Side-chain substitutions in an antibody Fv against a CsgH-like protein

The target is a CsgH-like domain-containing protein from Rhodopseudomonas: MAVDQVPPVVQCEVEAAVSGGHVTLQGVITAVRDGAGSYKLAVDKAGAAGTSRIKQAGAFTAIAEQRVTVGNVVLDYSSANRYAARLDVSFGSVTIQCNLDPETVK

The starting binder is an antibody Fv: VH: QVQLQESGPGLVKPSQTLSLTCSFSGFSLSRPFLEVGWIRQPSGKGLEWLAYINYWDVKSYNPSLKSRLTISKDTSKNQVSLKITSVTAADTAVYFCARSGDDYYDYWGQGTLVTVSS VL: DIQMTQSTSSLSASVGDRVTITCRASQRIIVYLAWYQQKPGKAVKLLIYYASSLQSGVPSRFSGSGSGTDYTLTISSLQQEDFATYFCQQHVGDPYTFGQGTKLEIK

The two are predicted to dock like this:
């Protein structure tokens, strides 16, 4: 087992799911230990009608090495729209930020 | 080390166009959620937001000045420019550029004074 | 547009004093409130965002509080370097607006 890549205390990603003419964006958090934390999820959308930014924030409880889903932003989907998302996570004294991979919403 | 620096003409005659450039380092406007804005301050007065341009080239202007303002960017040069047409003495101010990632400005330039005078 | 009002344009205080600066929004802004410090000839410095979150590198004697329309910036023990002008800003969205500023002067 390689130990030169010690896992961070907390990791995050943003997931996007397209279904039924909508895109759903959620944060996913994994921590190496049980604990409580907080998150902020921001989503930008741009299309023919202009731009908007949606923000959600809250608390979460992590169970060691299990995925925790946070936030729930649901927007109209179009392949002509642009989407961006940023998740900020606080867990203990650690803060991290992750962004939606733009390839995920295609 | 995020840094921003304004450059401008110092002195502009009334009715001319004021052109300002913000040069920055330590970040790029290709990164999501980032924007660069312009804020001005007449001597002894408060701060007035003018405009921003964001990573998607979306532009927003202060409604009271919108007809006179044009903002643009050159992402490859890490520069943002602002033009203000038909200037008067009321446009005499220190002009700041600043970065935002979440609708508040976390890094500011030192400002550049522009005086509108005959 | 959301108007921001700092009803006190200047305050006098001494080193060591506890100082409170207030800011009111014309409508509820749900803690989207930032505080800035400005000294002559210097870049403006962010102190507080989201009403109470302290920006990295800002001394812990600075704190923010409030909700809805009424917000405060507190300096718990004033230092010589804290004499400056302080601005609030709503960060709900554009057009972004600032309070008129409160100048903190040596008594």
């Amino acid at each position: 087992m390689a130990v030169d890549q010690v896992p961070p205390v907390v990791q995050c990603e943003v997931e996007a799911a397209v279904s039924g003419g909508h895109v759903t964006l959620q944060g996913v958090i994994t921590a190496v230990r049980d604990g409580a934390g907080s998150y902020k999820l921001a989503v930008d959308k741009a299309g023919a009608a202009g731009t908007s930014r949606i923000k959600q924030a809250g608390a979460f409880t992590a169970i060691a090495e299990q995925r925790v889903t946070v936030g729930n932003v649901v927007l109209d989907y179009s392949s002509a729209n642009r989407y961006a998302a940023r998740l900020d996570v606080s867990f203990g004294s650690v803060t991290i930020q992750c962004n939606l991979d733009p390839e995920t919403v295609k | 080390q995020v840094q921003l620096q304004e450059s401008g003409p110092g002195l502009v005659k009334p009715s001319q166009t004021l052109s300002l450039t913000c040069s920055f380092s330590g970040f790029s406007l290709s990164r999501p959620f980032l924007e660069v804005g312009w804020i001005r301050q007449p001597s002894g007065k408060g701060l007035e937001w003018l405009a921003y341009i964001n990573y998607w080239d979306v532009k927003s202007y202060n409604p009271s000045l919108k007809s006179r303002l044009t903002i643009s960017k050159d992402t490859s040069k890490n520069q943002v420019s602002l033009k203000i047409t038909s200037v008067t003495a009321a446009d005499t101010a220190v002009y700041f550029c600043a970065r935002s990632g979440d609708d508040y400005y976390d890094y500011w330039g030192q400002g550049t004074l522009v005086t509108v005078s005959s | 547009d959301i108007q921001m009002t700092q009803s006190t344009s200047s305050l006098s205080a001494s080193v060591g004093d506890r100082v409170t600066i207030t800011c009111r929004a014309s409508q509820r802004i749900i803690v989207y409130l930032a505080w800035y410090q400005q000294k002559p000839g210097k870049a403006v410095k962010l102190l507080i965002y989201y009403a109470s979150s302290l920006q990295s590198g800002v001394p812990s004697r600075f704190s923010g509080s409030g909700s809805g329309t009424d917000y405060t910036l507190t300096i718990s023990s004033l230092q010589q370097e804290d004499f400056a002008t302080y601005f609030c800003q709503q960060h709900v969205g554009d057009p972004y607006t600032f309070g008129q500023g409160t100048k903190l002067e040596i008594k």

The site lies mainly on the target's strands. Ala46, Ala84 and Ala85 offer small nonpolar surfaces near the acidic Asp44, while Lys40, Arg53, Lys55, Arg82 and Arg86 supply positive charge. Binder residues are marked VH or VL, and all others belong to the target; numbering is sequential along each chain. Every structure and outcome here comes from a model's prediction, not from an experiment. Each variant is compared with the template, the best design so far.

1. VH glycine 101 changes to aspartate and VL tyrosine 32 to tryptophan. The glycine makes a backbone hydrogen bond to Arg86, and the tyrosine lies against Lys55. With both applied, predicted binding is enhanced. VH Asp101 keeps the backbone bond and adds a salt bridge to Arg86, while VL Trp32 covers Lys55, Gln56 and Ala57. Charge pairing, the broader ring or both may be responsible. This variant becomes the template.

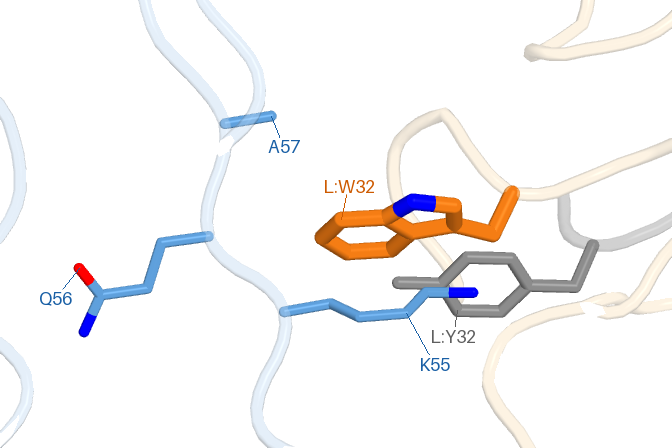
VL tyrosine 32 (gray) to tryptophan (orange), with target Lys55, Gln56 and Ala57 (blue). Here and below, any dashes link polar atoms that lie close in one sampled model; the text counts only contacts that most of the models share.

2. VH tryptophan 56, VL tryptophan 32 and VL tyrosine 96 all change to phenylalanine. The first spans Asp44 to Ala46 and Arg82 to Ala84, the second covers Lys55 to Ala57, and the third has no lasting contact. In this model, the binder appears no better or worse, so the template stays. VH Phe56 and VL Phe32 retain most of the packing, suggesting that smaller rings can serve.

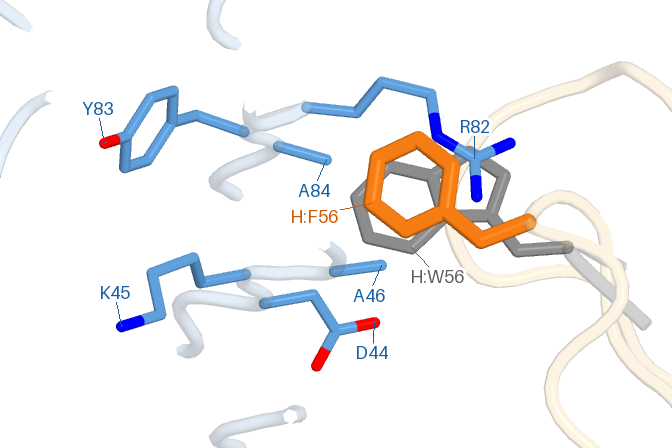
VH tryptophan 56 to phenylalanine, with Asp44, Arg82 and Tyr83.

3. VH phenylalanine 33 changes to glutamine, VH tyrosine 55 to aspartate and VL tyrosine 50 to phenylalanine. VH Phe33 rests on Ala42, Asp44 and Ala84 to Arg86, VH Tyr55 hydrogen-bonds to Asp44, and VL Tyr50 touches Lys40. The set is likely a large setback. VH Gln33 bonds to Asp44 but leaves the alanines, VH Asp55 disengages, and VL Phe50 still meets Lys40. Losing the VH rings probably costs the most.

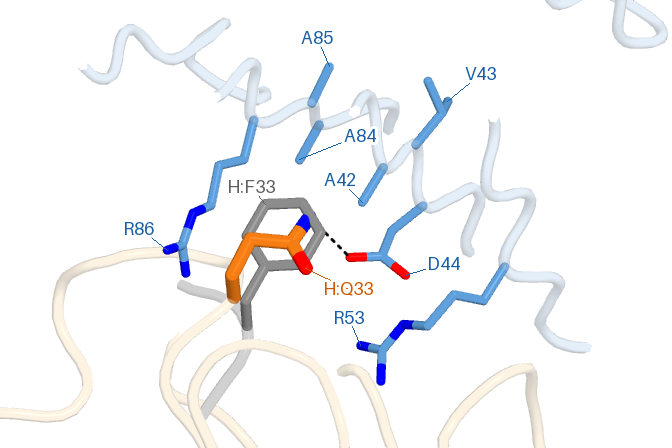
VH phenylalanine 33 to glutamine, with Asp44, Ala84 and Arg86.

4. At the same positions, facing the alanines, Asp44 and Lys40, VH phenylalanine 33 changes to proline, VH tyrosine 55 to phenylalanine and VL tyrosine 50 to arginine. The prediction, in summary: a setback. The binder shifts, VH Pro33 only grazes Arg86, and VH Phe55 touches Ala84 but cannot hydrogen-bond to Asp44. VL Arg50 gains a salt bridge to Asp88 and a hydrogen bond to Thr95, apparently too little compensation.

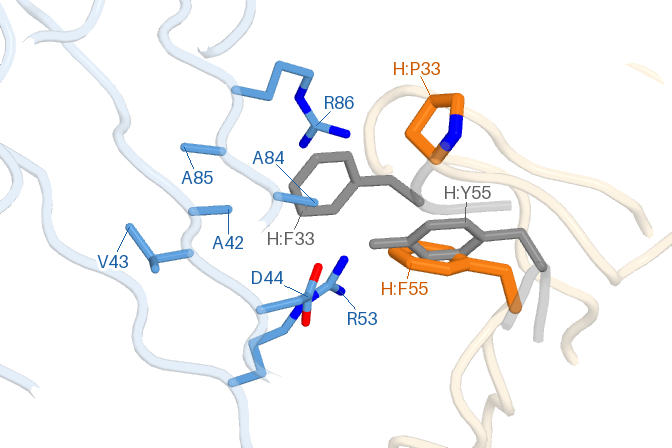
VH phenylalanine 33 to proline and VH tyrosine 55 to phenylalanine, with Asp44, Ala84 and Arg86.

5. VH proline 32 and VH glutamate 35 change to tryptophan, and VH tryptophan 56 to aspartate. The old residues respectively graze Arg86, pair with Arg53 and cover the patch around Ala46 and Ala84. With these applied, predicted binding is maintained, and the template stays. VH Trp35 lies against Arg53, and VH Asp56 forms a salt bridge with Arg82. VH Trp32 takes over much of the vacated patch, which may offset the lost ring.

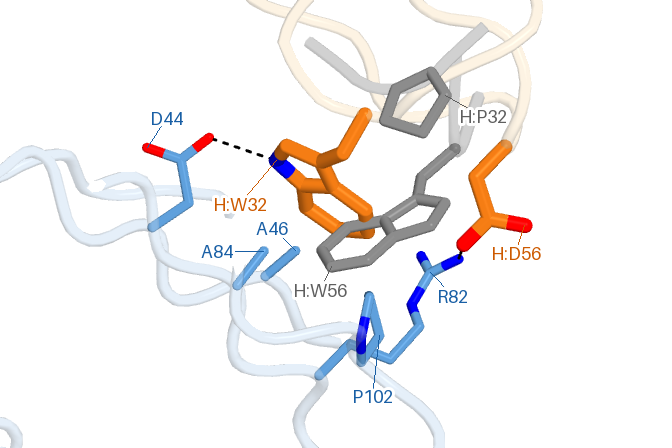
VH tryptophan 56 to aspartate and VH proline 32 to tryptophan, with Asp44 and Arg82, the old binder overlaid on the new pose.

6. VH phenylalanine 33, on the alanines, changes to leucine, and VH aspartate 101, paired with Arg86, to asparagine. In this model, the pair appears to weaken binding. VH Leu33 keeps most of the packing but misses Ala42, while VH Asn101 hydrogen-bonds to Arg86 without a salt bridge. Either conservative substitution could explain the loss.

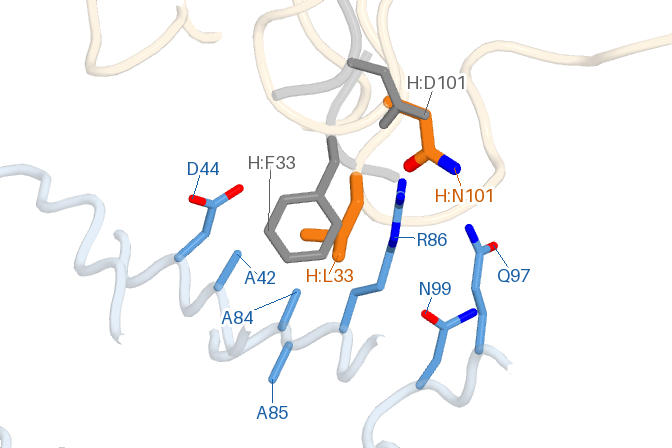
VH phenylalanine 33 to leucine and VH aspartate 101 to asparagine, with Ala42 and Arg86.

7. VH phenylalanine 33 changes to glycine, VL valine 92 to tyrosine and VL tyrosine 96 to glutamate. The first covers the alanines, the second makes a backbone hydrogen bond to Lys55, and the third has no regular partner. The combination is likely a large setback. The binder cannot be placed reliably, so contacts offer no explanation, although removing the VH ring is a plausible cause.

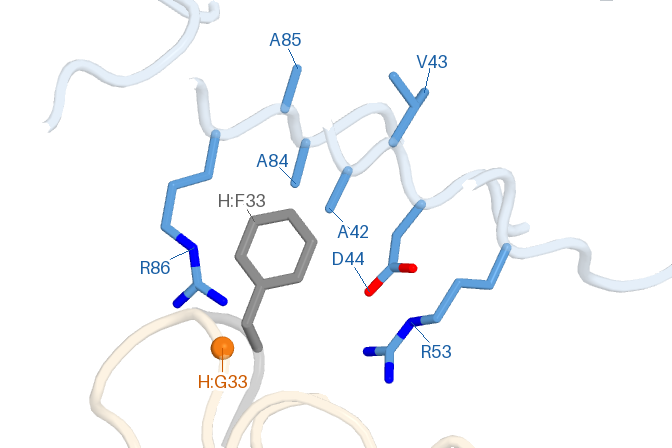
VH phenylalanine 33 to glycine, overlaid on the template's pose, with Ala42, Ala84 and Arg86.

8. VH tryptophan 56 changes to phenylalanine, VH aspartate 102 to serine and VL glycine 93 to asparagine. The tryptophan covers the Ala46 patch, the aspartate pairs with Lys55, and the glycine has no lasting contact. The prediction, in summary: an improvement. VH Phe56 keeps most of the patch, VH Ser102 makes a backbone hydrogen bond to Lys55, and VL Asn93 stays unengaged. VH Asp103 switches from Arg53 to Arg86, so the loop's charges may be better arranged, but no single substitution can be credited. All three enter the template.

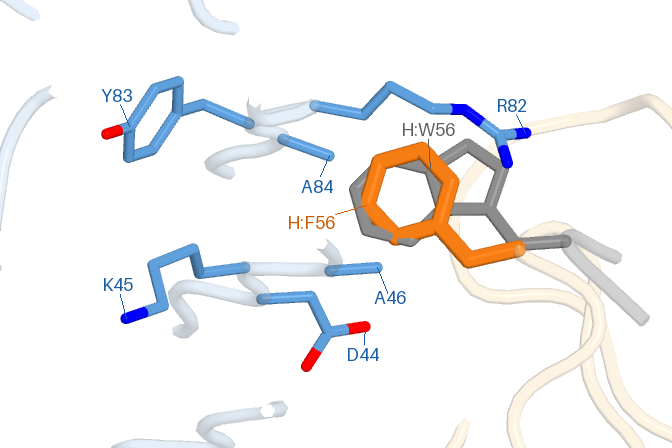
VH tryptophan 56 to phenylalanine, with Ala46, Tyr83 and Ala84.

9. VH serine 102, bonded to Lys55, changes to glutamine, and VL tryptophan 32, over Lys55 to Ala57, to tyrosine. With both applied, predicted binding is reduced. VH Gln102 turns to Arg86 and Asp88, while VL Tyr32 keeps Lys55 and bonds to the Gln56 backbone but loses Ala57. VH Asp101 and VH Asp103 each lose a link to Arg86, perhaps because the glutamine intrudes.

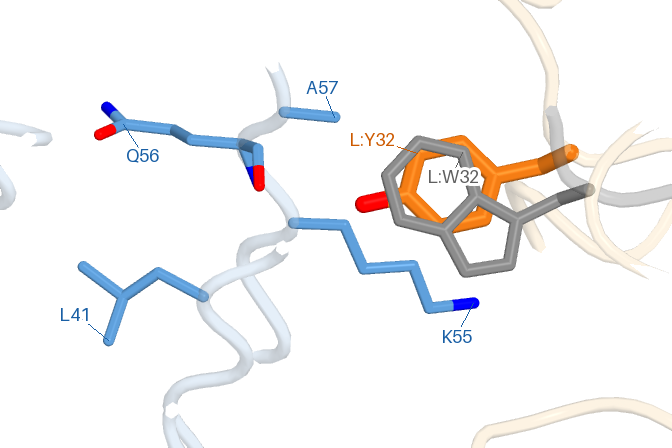
VL tryptophan 32 to tyrosine, with Lys55, Gln56 and Ala57.

10. VH glutamate 35 changes to arginine and VH aspartate 101 to glycine. These acids pair with Arg53 and Arg86, respectively. In this model, binding appears far worse. The binder moves, VH Arg35 sits near the likewise positive Arg53, and VH Gly101 hardly reaches Arg86. Repulsion probably compounds the loss of the salt bridges.

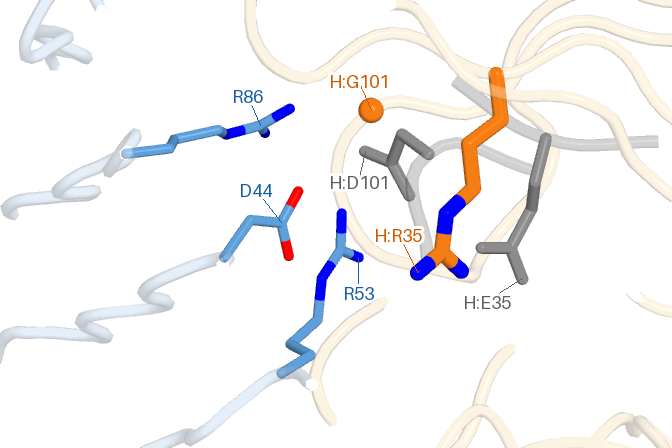
VH glutamate 35 to arginine and VH aspartate 101 to glycine, with Arg53 and Arg86.

11. VH proline 32, now without a regular partner, changes to methionine, and VH tyrosine 55, on Asp44 and Ala84, to aspartate. The pair is likely a wash, and the template stays. VH Asp55 disengages, but in a shifted pose VH Met32 reaches Ala84 and Pro102, and VH Asn54 bonds to Asp44. These contacts may stand in for the tyrosine's.

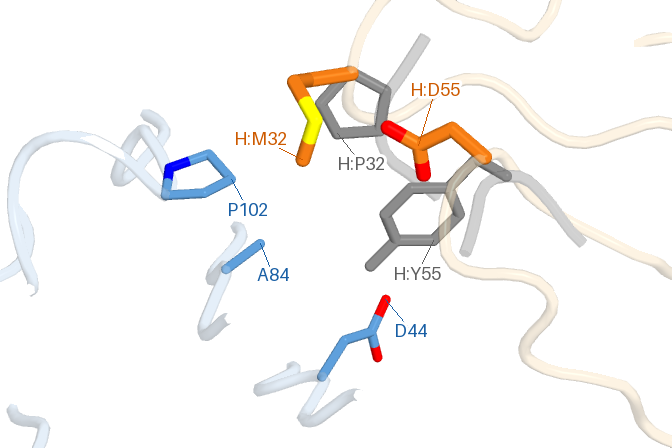
VH proline 32 to methionine and VH tyrosine 55 to aspartate, with Asp44, Ala84 and Pro102.

12. VH phenylalanine 56 changes to tryptophan, VH aspartate 101 to threonine and VH serine 102 to aspartate. The old residues meet the Ala46 patch, Arg86 and Lys55, respectively. The prediction, in summary: a setback. VH Trp56 adds Lys45, but VH Thr101 keeps only the backbone bond to Arg86. VH Asp102 pairs with that arginine while VH Asp103 leaves it, suggesting that an acid's placement matters even at equal net charge.

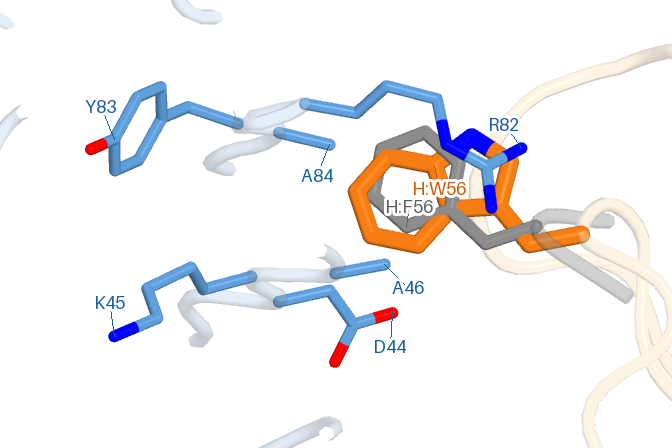
VH phenylalanine 56 to tryptophan, with Lys45, Ala46 and Tyr83.

13. VH phenylalanine 56, on the Ala46 patch, changes to tryptophan, and VL tyrosine 50, against Lys40, to glutamine. With both applied, predicted binding is maintained, and the template stays. Despite a shift in pose, VH Trp56 covers the same residues, and VL Gln50 hydrogen-bonds to Thr95. The patch seems to accept either ring.

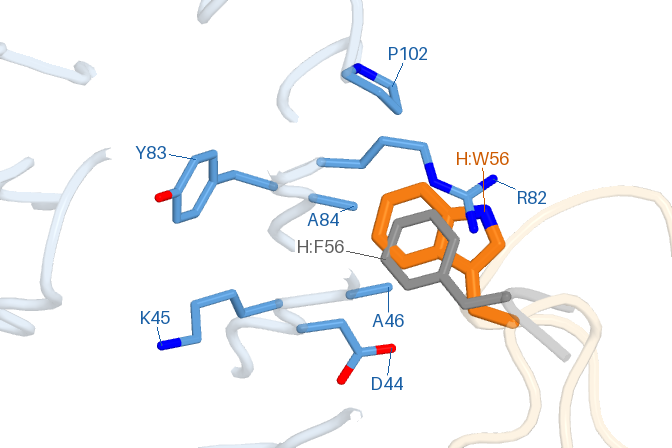
VH phenylalanine 56 to tryptophan, with Asp44, Arg82 and Ala84.

14. VH phenylalanine 56 changes to glutamate, VH aspartate 103 to tyrosine and VL valine 31 to leucine. The ring covers the Ala46 patch, the aspartate bridges Lys55 and Arg86, and the valine touches Lys40. In this model, binding appears much weaker. The binder sits differently, with VH Glu56 at Ser38, VH Tyr103 on Lys40, Arg86 and Asp88, and VL Leu31 at Arg82. Losing both ring packing and salt bridges probably undermines the former arrangement.

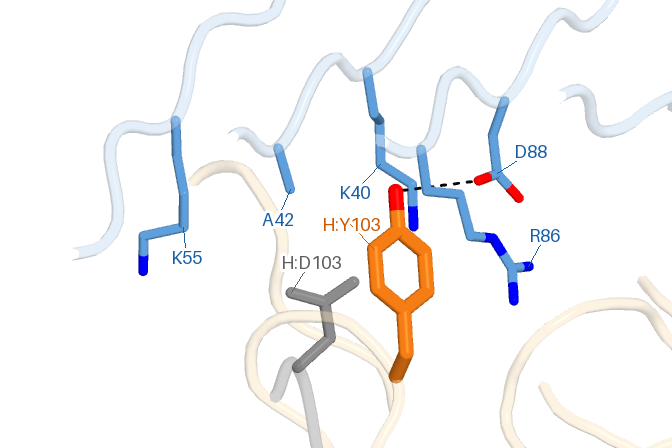
VH aspartate 103 to tyrosine, with Lys40, Lys55, Arg86 and Asp88.

15. VH tyrosine 52, hydrogen-bonded to Arg53, changes to threonine, and VH phenylalanine 56, on the Ala46 patch, to glutamate. The pair is likely a large setback. The pose shifts, VH Thr52 loses contact, and VH Glu56 holds only Arg82. That salt bridge seems a poor exchange for broad packing when, unlike in variant 5, no new ring fills the gap.

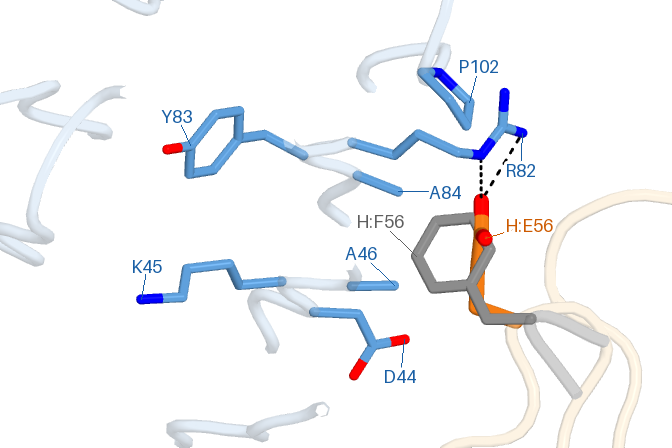
VH phenylalanine 56 to glutamate, with Ala46, Arg82 and Ala84.

16. VH valine 58 changes to asparagine, VL valine 31 to tryptophan and VL histidine 91 to aspartate. The valines touch Thr51 and Lys40, respectively, and the histidine makes a backbone hydrogen bond to Lys55. The prediction, in summary: a setback. In a shifted pose, VH Asn58 bonds to Asp44, Thr51 and Ser52, VL Trp31 meets Ser38 and Ser90, and VL Asp91 merely brushes Lys40. Reduced contact with the lysines may outweigh the new bonds.

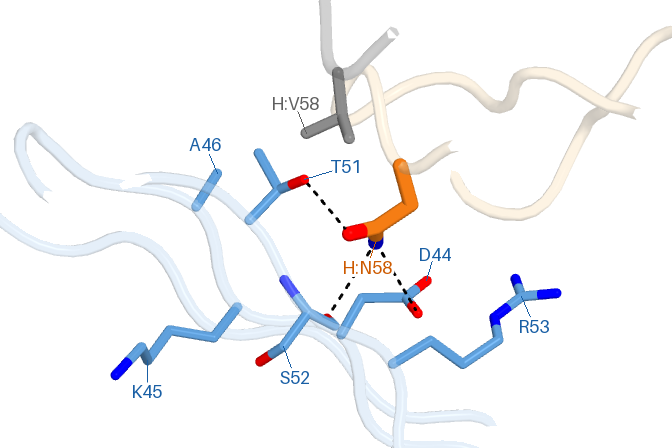
VH valine 58 to asparagine, with Asp44, Thr51 and Ser52.

17. VH glutamate 35, paired with Arg53, changes to arginine, and VH phenylalanine 56, on the Ala46 patch, to tyrosine. With both applied, predicted binding is greatly reduced. VH Arg35 pairs with Asp44 but lies near Arg53, VH Tyr56 touches only Arg82, and VH Tyr55 loses Asp44 and Ala84. Repulsion is again a likely cause, though the added hydroxyl may contribute.

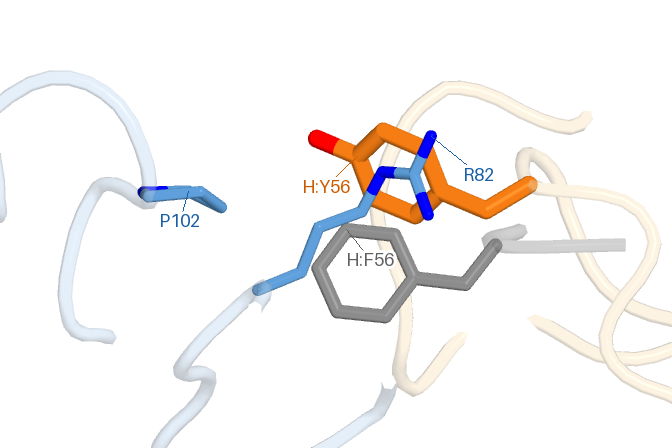
VH phenylalanine 56 to tyrosine, with Arg82 and Pro102, the old binder overlaid on the new pose.

18. VH valine 58, against Thr51, changes to isoleucine, and VL serine 53, without a lasting contact, to asparagine. In this model, the pair appears to improve binding. The binder shifts, and VH Ile58 spreads over Asp44 and Thr51 to Arg53, while VL Asn53 just reaches Thr95. Wider packing is a plausible reason, although neither substitution is tested alone. Both enter the template.

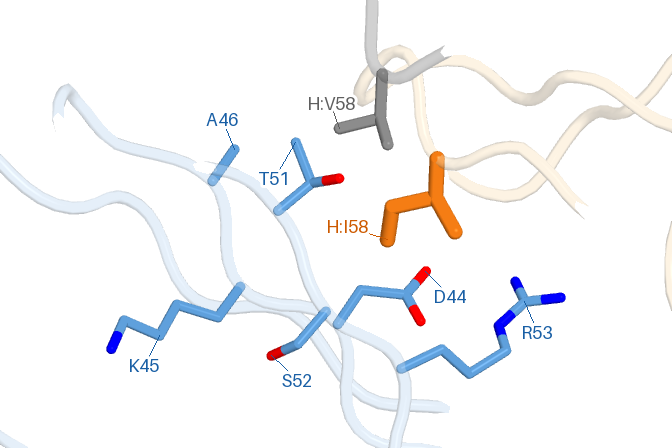
VH valine 58 to isoleucine, with Asp44, Thr51, Ser52 and Arg53.

Variant 18 is the best overall, with a confidently modelled interface and far better predicted binding than the start. It carries VH Phe56, VH Ile58, VH Asp101, VH Ser102, VL Trp32, VL Asn53 and VL Asn93: VH: QVQLQESGPGLVKPSQTLSLTCSFSGFSLSRPFLEVGWIRQPSGKGLEWLAYINYFDIKSYNPSLKSRLTISKDTSKNQVSLKITSVTAADTAVYFCARSDSDYYDYWGQGTLVTVSS VL: DIQMTQSTSSLSASVGDRVTITCRASQRIIVWLAWYQQKPGKAVKLLIYYASNLQSGVPSRFSGSGSGTDYTLTISSLQQEDFATYFCQQHVNDPYTFGQGTKLEIK

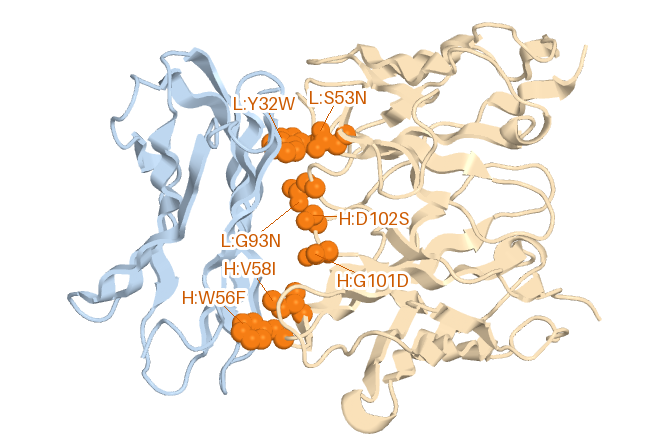
The final complex, with the target pale blue, the binder pale orange and side chains that differ from the start as orange spheres.

The predictions favor aromatic cover for this target's alanines, from VH Phe33 over Ala84 and Ala85 and from phenylalanine or tryptophan at VH 56 over Ala46 and Ala84. VH Ile58 extends the packing across Thr51 to Arg53. Alongside, VH Asn54 and VH Tyr55 hydrogen-bond to Asp44, and VH Tyr52 to Arg53.

Opposite the basic residues, they favor well-placed acids: VH Glu35 at Arg53, VH Asp103 at Lys40 and Lys55, and VL Asp94 at Lys55. Near Arg86 they favor the small, polar VH Ser102 beside VH Asp101, although the latter keeps only its backbone bond in the final pose. VL Trp32 and VL Tyr50 finish with their rings around Asp88, and VL His91 bonds to Lys40.

Because substitutions come in groups, the cautions are inferences. The predictions argue against replacing VH Phe33 or VH Asp101, putting arginine at VH 35, and removing the ring at VH 56 without covering its patch some other way.